User: A tyrosine on a helix of the target, holo-[acyl-carrier-protein] synthase from Desulfurobacteriaceae, lies against two phenylalanines of a nanobody binder. What surrounds it?

Target sequence: MLLSCGVDIVSIKRVEKLLERYGDRFIKKVFPEGIEYCYQKRKGELAGCIAARFALKEAIIKALSGIEKKVTLSEIVIIGGGKNLEVKLKNHKEIQLIYSISHEKDYAVAMVNVIKLK

Starting nanobody: EVQLVESGGGLVKPGGSLRLSCAASGFSISRYIMAWFRQAPGKEREFVSAIFLNGDTNYADSVKGRFTISRDNAKNSLYLQMNSLRAEDTAVYYCAAQSIYRDAGRKSYWGQGTLVTVSS

The two are predicted to dock like this:
């Protein structure tokens, strides 16, 4: 049963500025699980990769707020990337998330549906 | 011409130490996130360590406390001090310069790698 949805858009230029100003402190605050998949990208898309993951976490927070469940960025764990992208919640194991992310030149977008299995 | 050239690899006993160097030419490393990766035979390339524009460092859990990344802007060089080496650290080690900007004409650059073998 679909319980809620969330969408978020993140400016890639904003992520570039956060990386310049805060470096690893930004990464550790938002992604304590790490961003190792993003470091491996060959074509200079680090900020875009990070922006898409940031948008995904924000979209999850919005979607869960819609069913009055509050989560923090650190409770959302993003593992892998590409076809193997996986999201785990440290809490609320009864919830299933269906999600997609994309980015292009200036923006990253994430969409999340919250599904509850009986 | 942009180039990253690693050196300092070799054979070392378990528990030993090794210092890798990466010399950059054609660009200033001070404007990039500089990183080390490694690839063991039959495995995917994995992240080892990064040093950010502001000097902050990040390490993979498997090397934290044993490896130290550093940079020397005057020599345009990146270093990896590897202590307490283990057999599982055996890999080809790659230096990388990671662009944070999509459209500034900057690309990620990679070196050719240097082999580290940890064996008795």
């Amino acid at each position: 049963m679909l319980l809620s949805c969330g969408v978020d858009i993140v400016s890639i230029k904003r992520v570039e500025k956060l990386l310049e100003r805060y470096g690893d402190r930004f990464i550790k605050k938002v992604f304590p699980e790490g961003i190792e998949y993003c470091y491996q990208k060959r074509k200079g898309e680090l900020a875009g990769c990070i922006a898409a993951r940031f948008a995904l976490k924000e979209a999850i927070i919005k979607a869960l707020s819609g069913i009055e469940k509050k989560v923090t960025l650190s409770e959302i764990v993003i593992i892998g990337g590409g076809k193997n992208l996986e999201v785990k919640l440290k809490n609320h194991k009864e919830i299933q998330l269906i999600y997609s992310i994309s980015h292009e030149k200036d923006y990253a977008v994430a969409m999340v549906n919250v599904i509850k299995l009986k | 011409e942009v180039q990253l050239v690693e050196s300092g690899g070799g054979l070392v006993k378990p528990g030993g130490s090794l210092r890798l160097s990466c010399a950059a030419s054609g660009f200033s490393i001070s404007r990039y996130i500089m990183a080390w990766f490694r690839q063991a035979p039959g495995k995917e390339r994995e992240f080892v360590s990064a040093i950010f524009l502001n000097g902050d460092t990040n390490y993979a859990d498997s090397v934290k406390g044993r490896f130290t990344i550093s940079r020397d802007n005057a020599k345009n060089s990146l270093y990896l001090q590897m202590n307490s080496l283990r057999a599982e650290d055996t890999a080809v080690y790659y230096c990388a310069a990671q662009s944070i900007y999509r459209d500034a004409g900057r690309k990620s650059y990679w070196g050719q790698g240097t082999l580290v073998t940890v064996s008795s």

Expert: All structures and outcomes here are computed predictions, not measurements. Numbering runs sequentially along each chain. That tyrosine is target Tyr39, and it meets the binder's framework residues Phe37 and Phe47. The binder's CDR2 loop sits around target Asp24, while CDR3 reaches the target helix bearing Ile12, Glu16, Leu19 and Glu20. Each design is compared with the reference, the best nanobody so far.

User: What about changing the binder's phenylalanine 52 to asparagine, aspartate 56 to glutamate and threonine 57 to leucine?

Expert: This is expected to hurt. In CDR2, Phe52 rests against target Gly23, Asp24 and Ile27, and Asp56 pairs with target Arg25. Losing the ring may matter, but the design has no reliable pose to confirm that.

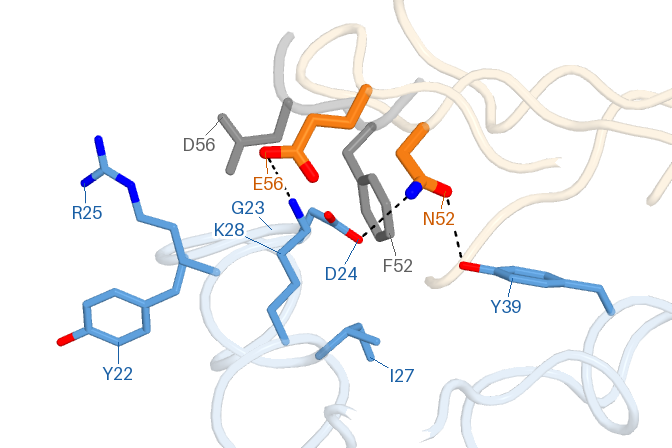
Phenylalanine 52 to asparagine and aspartate 56 to glutamate near target Asp24 and Arg25, with old side chains gray, new ones orange and target residues blue. These views use one predicted model apiece and draw its polar contacts as dashes; a bond that most other predictions lack is treated as absent in the text.

User: Isoleucine 100 to lysine with aspartate 103 to glutamate?

Expert: The pair is expected to hurt, and its placement is uncertain. Binder Ile100 lies against target Leu19 and Glu20, while binder Asp103 has no steady partner. A charge may sit poorly beside that leucine.

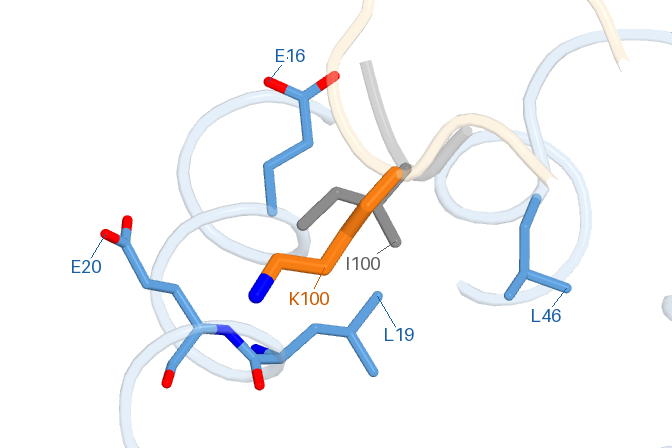
Isoleucine 100 to lysine near target Leu19 and Glu20.

User: Phenylalanine 52 to asparagine with isoleucine 100 to valine?

Expert: These substitutions are also expected to hurt. Both remove nonpolar surface from the interface, one in each loop, though no dependable structure shows the consequences.

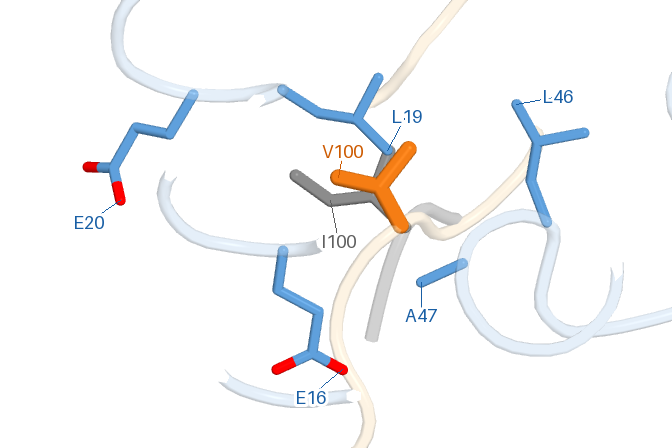
Isoleucine 100 to valine near target Leu19 and Glu20.

User: Serine 99 to glutamine, tyrosine 101 to valine and arginine 102 to tyrosine?

Expert: Expect them to hurt. In the reference, Tyr101 hydrogen-bonds to target Glu20, and Arg102 to the backbone of target Glu104 and Lys105. Valine cannot replace the tyrosine's bond, but the new contacts are unresolved.

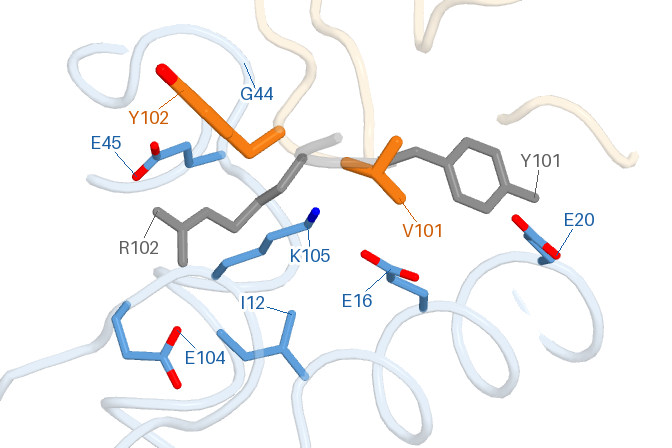
Tyrosine 101 to valine and arginine 102 to tyrosine near target Ile12, Glu16 and Glu20.

User: Glutamine 98 to glycine, serine 99 to proline and aspartate 103 to isoleucine?

Expert: Together they are expected to hurt. Binder Gln98 hydrogen-bonds to the backbone of target Tyr39. Glycine removes that side chain and, next to proline, might reshape CDR3, though the pose is too uncertain to tell.

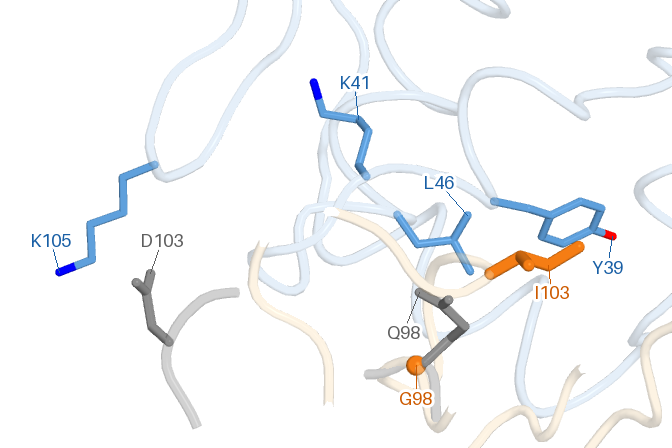
Glutamine 98 to glycine and aspartate 103 to isoleucine, overlaid on the reference pose near target Tyr39 and Lys105.

User: Asparagine 54 to aspartate, aspartate 103 to serine and serine 108 to threonine?

Expert: This set is expected to hurt and gives no trustworthy pose. These binder positions at most graze the target in the reference, so the contacts do not explain it.

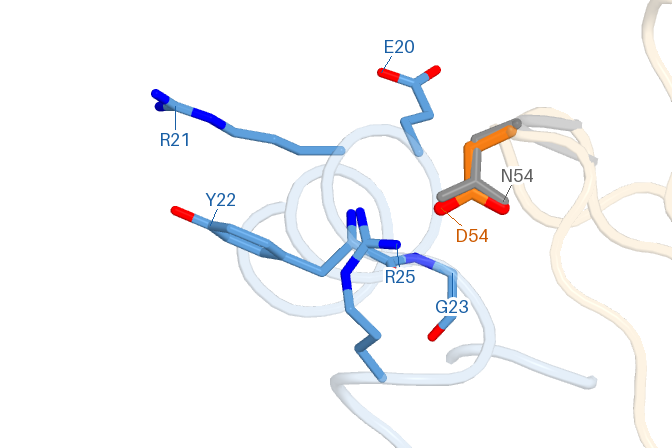
Asparagine 54 to aspartate, overlaid on the reference pose near target Arg21 and Tyr22.

User: Phenylalanine 52 to leucine, asparagine 54 to glutamate and aspartate 103 to glutamate?

Expert: The prediction is that they hurt. Only Phe52 has substantial target contacts beforehand, which makes its lost ring a suspect, but the design's placement is unclear.

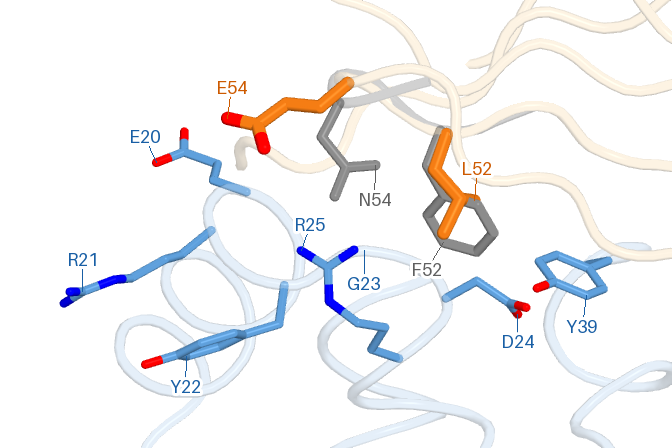
Phenylalanine 52 to leucine and asparagine 54 to glutamate, overlaid on the reference pose near target Gly23 and Asp24.

User: Asparagine 58 to phenylalanine with arginine 102 to lysine?

Expert: That combination is expected to hurt. Phenylalanine cannot keep binder Asn58's hydrogen bond to target Asp24, and lysine offers the target backbone fewer donors than arginine. Without a reliable pose, either could be responsible.

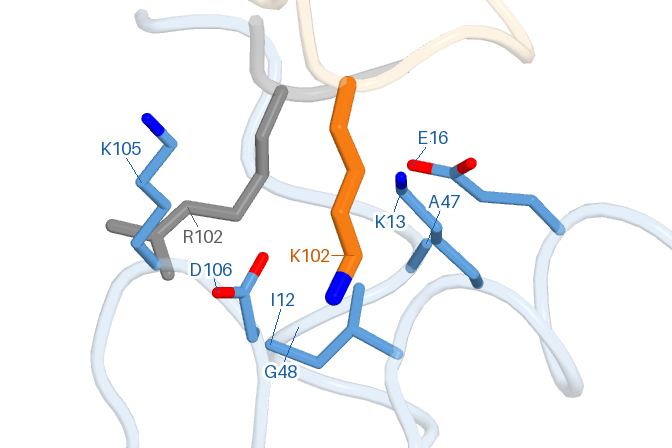
Arginine 102 to lysine, overlaid on the reference pose near target Ile12, Glu16 and Lys105.

User: Aspartate 56 to threonine alone?

Expert: This is expected to help greatly, and the design replaces the start as the reference. Binder Thr56 gives up the salt bridge to target Arg25 but stays against target Asp24 and hydrogen-bonds to its backbone. Binder Asn54 gains bonds to the backbone of target Arg21 and Tyr22, while binder Arg102 trades its bond to target Glu104 for a salt bridge to target Asp106. A small neutral side chain probably lets CDR2 settle beside the acidic Asp24.

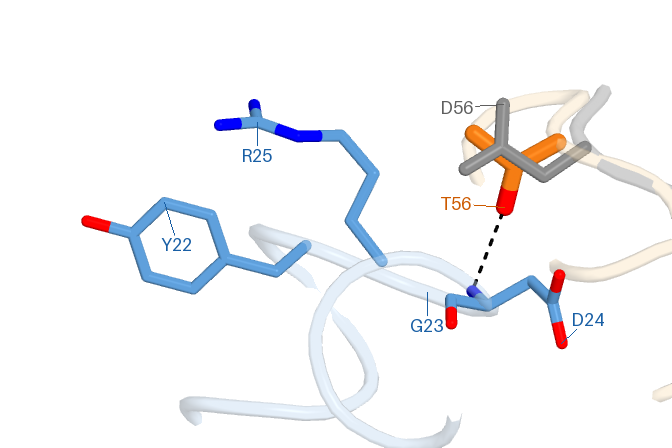
Aspartate 56 to threonine near target Asp24 and Arg25.

User: Leucine 53 to proline, glutamine 98 to histidine and arginine 102 to valine?

Expert: These are expected to help, and all three carry forward. Binder His98 keeps the bond to target Tyr39's backbone and adds packing against that residue. Val102 retains contact with target Ile12 and a backbone bond to target Glu16, shedding arginine's salt bridges but also its like-charge approach to target Lys13. Pro53 has no steady target contact. Elsewhere, binder Arg45 and Thr57 gain hydrogen bonds to target Gln40 and Lys28, respectively. No one substitution can take the credit.

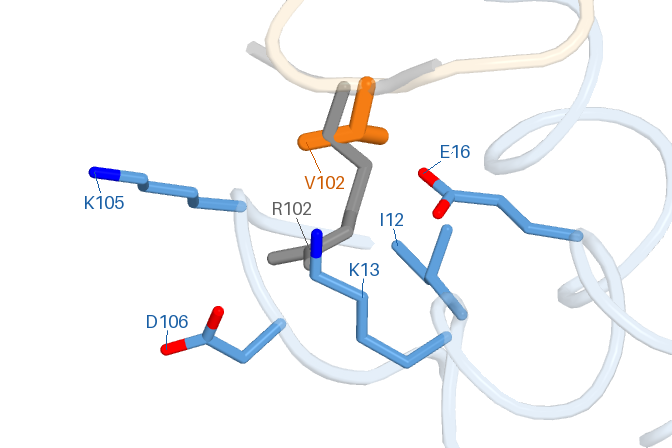
Arginine 102 to valine near target Ile12, Lys13 and Glu16.

User: Phenylalanine 52 to proline, isoleucine 100 to lysine and lysine 107 to histidine?

Expert: They are expected to hurt badly, leaving no credible pose. The substitutions replace two nonpolar contact residues along with binder Lys107, which lies along target Gly44 and Glu45, so three patches may be disturbed at once.

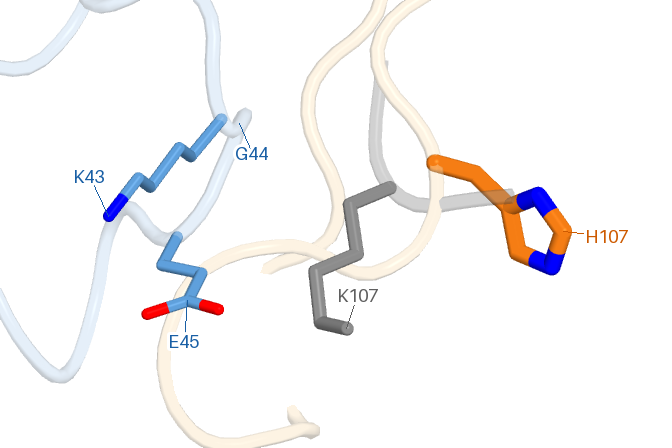
Lysine 107 to histidine, overlaid on the reference pose near target Gly44 and Glu45.

User: Asparagine 58 to arginine?

Expert: It is expected to hurt. The hydrogen bond to target Asp24 becomes a salt bridge, but binder Arg45, Phe47 and Thr57 lose hydrogen bonds to target Gln40, Glu36 and Lys28, respectively. Fitting the longer side chain may shift its neighbors enough to outweigh the charge pairing.

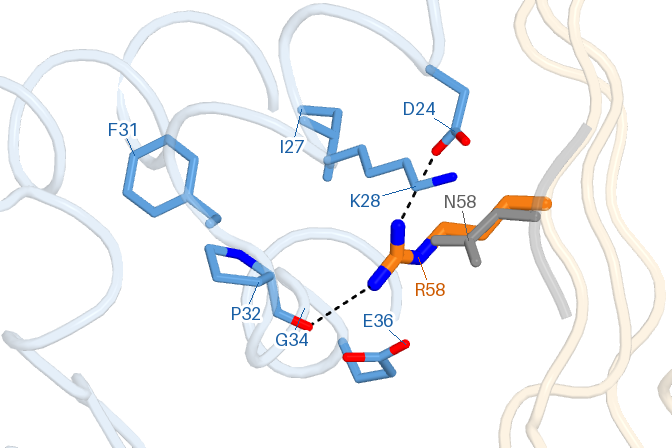
Asparagine 58 to arginine near target Asp24, Lys28 and Glu36.

User: Asparagine 54 to glutamine, threonine 56 to histidine and isoleucine 100 to methionine?

Expert: Expect this to hurt severely. Binder Asn54 and Thr56 both bond to the target backbone, where larger side chains may not fit, and methionine could alter packing against target Leu19. The new arrangement is too uncertain to say more.

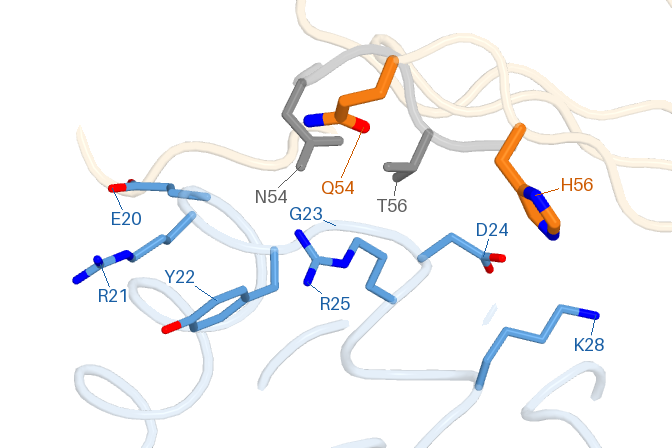
Asparagine 54 to glutamine and threonine 56 to histidine near target Arg21, Tyr22 and Asp24.

User: Histidine 98 to phenylalanine with valine 102 to isoleucine?

Expert: The pair is expected to help, making this design the reference. Binder Phe98 stays against target Tyr39 without histidine's hydrogen bond, and Ile102 keeps valine's contacts with target Ile12 and Glu16. More nonpolar surface against the same partners plausibly explains the gain, though neither substitution is tested alone.

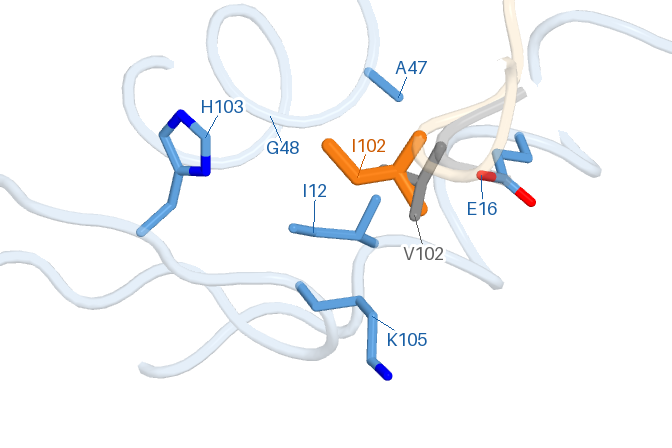
Valine 102 to isoleucine near target Ile12 and Glu16.

User: Isoleucine 100 to threonine with lysine 107 to serine?

Expert: These are expected to hurt. Binder Thr100 still touches target Leu19 but loses Glu20, and Ser107 keeps target Glu45 but loses Gly44. Binder Tyr101 and Arg45 also lose packing, although Ile102 gains some. The smaller polar side chains seem to cover the target less well.

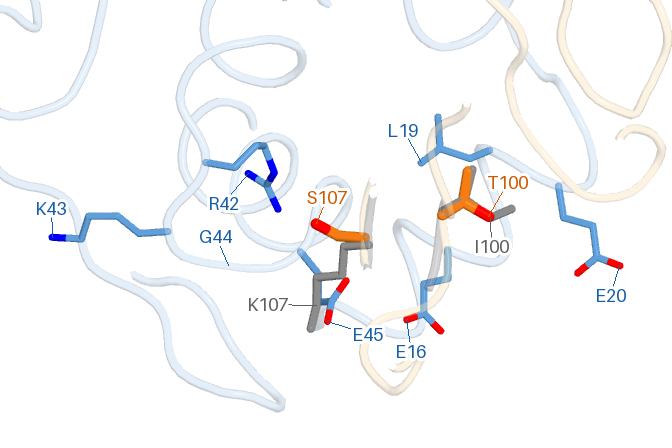
Isoleucine 100 to threonine and lysine 107 to serine near target Leu19, Glu20, Gly44 and Glu45.

User: Tyrosine 101 to isoleucine?

Expert: That substitution is expected to hurt. The tyrosine lies across target Glu16 and Glu20 and hydrogen-bonds to the latter, whereas isoleucine only brushes them. Binder Asp103 also loses its salt bridge to target Lys13. This acidic surface appears to suit a long ring tipped with a hydroxyl.

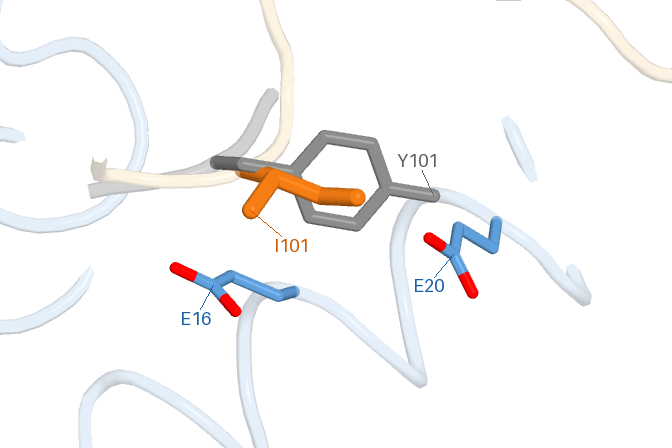
Tyrosine 101 to isoleucine near target Glu16 and Glu20.

User: Phenylalanine 52 to leucine by itself?

Expert: It is expected to hurt greatly, with no dependable pose. Target Gly23 has no side chain, so a flat ring can lie close to the backbone there while reaching target Ile27. Branched leucine probably cannot match that fit, consistent with the setbacks in designs carrying asparagine or proline here.

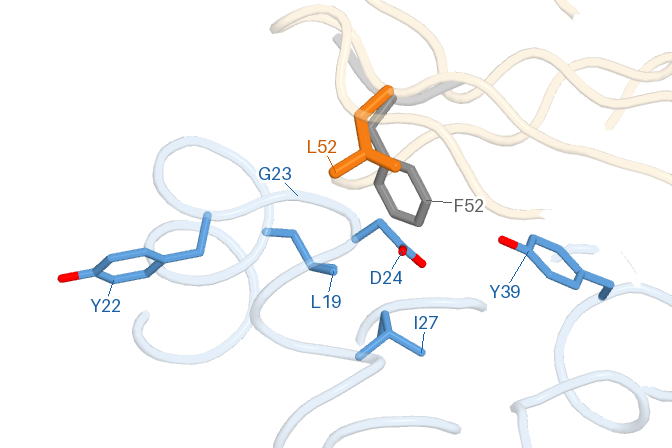
Phenylalanine 52 to leucine, overlaid on the reference pose near target Gly23, Asp24 and Ile27.

User: Threonine 56 to glutamine?

Expert: This is expected to hurt a great deal. Binder Gln56 bonds to the backbone of target Asp24 and Arg25 but no longer packs against Asp24, and binder Asn54 loses its bond to target Tyr22. Extra length may displace CDR2, though these modest changes hardly explain so large an effect.

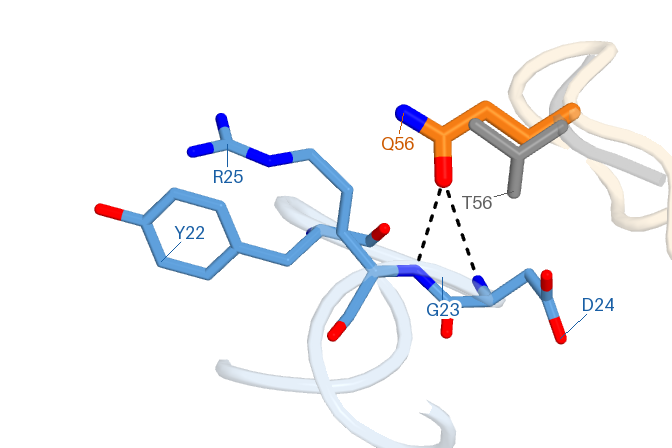
Threonine 56 to glutamine near target Tyr22, Asp24 and Arg25.

User: Which design comes out best overall?

Expert: The best carries leucine 53 to proline, aspartate 56 to threonine, glutamine 98 to phenylalanine and arginine 102 to isoleucine. Together these are expected to help greatly relative to the start, and the interface is confidently predicted.

Its sequence: EVQLVESGGGLVKPGGSLRLSCAASGFSISRYIMAWFRQAPGKEREFVSAIFPNGTTNYADSVKGRFTISRDNAKNSLYLQMNSLRAEDTAVYYCAAFSIYIDAGRKSYWGQGTLVTVSS

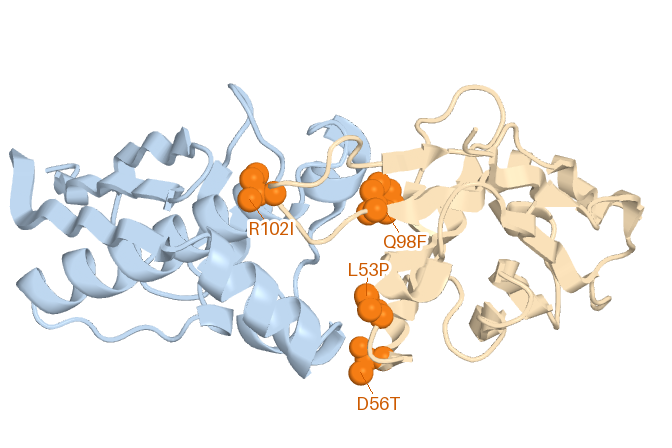
The whole final complex, with the target pale blue, the binder pale orange and side chains that differ from the start as orange spheres.

User: What does this target want from a binder?

Expert: In CDR2, the predictions favor a flat aromatic ring at 52 over target Gly23 and Ile27, surrounded by short, neutral hydrogen-bonding residues: Asn54, Asn58 and especially Thr56.

In CDR3, they favor tyrosine at 101 across target Glu16 and Glu20. They also favor nonpolar packing from Phe98, Ile100 and Ile102 against target Tyr39, Leu19 and Ile12, respectively, though that evidence comes from combined substitutions. Binder Asp103 and Lys107 add contacts, and framework Phe37, Arg45 and Phe47, never varied, cover the area around target Tyr39 and Gln40.

The predictions argue against removing the rings at 52 or 101, putting charged or longer side chains at 56, or enlarging 58. Near target Asp24 and Arg25, they favor a close fit with neutral hydrogen bonds over a salt bridge.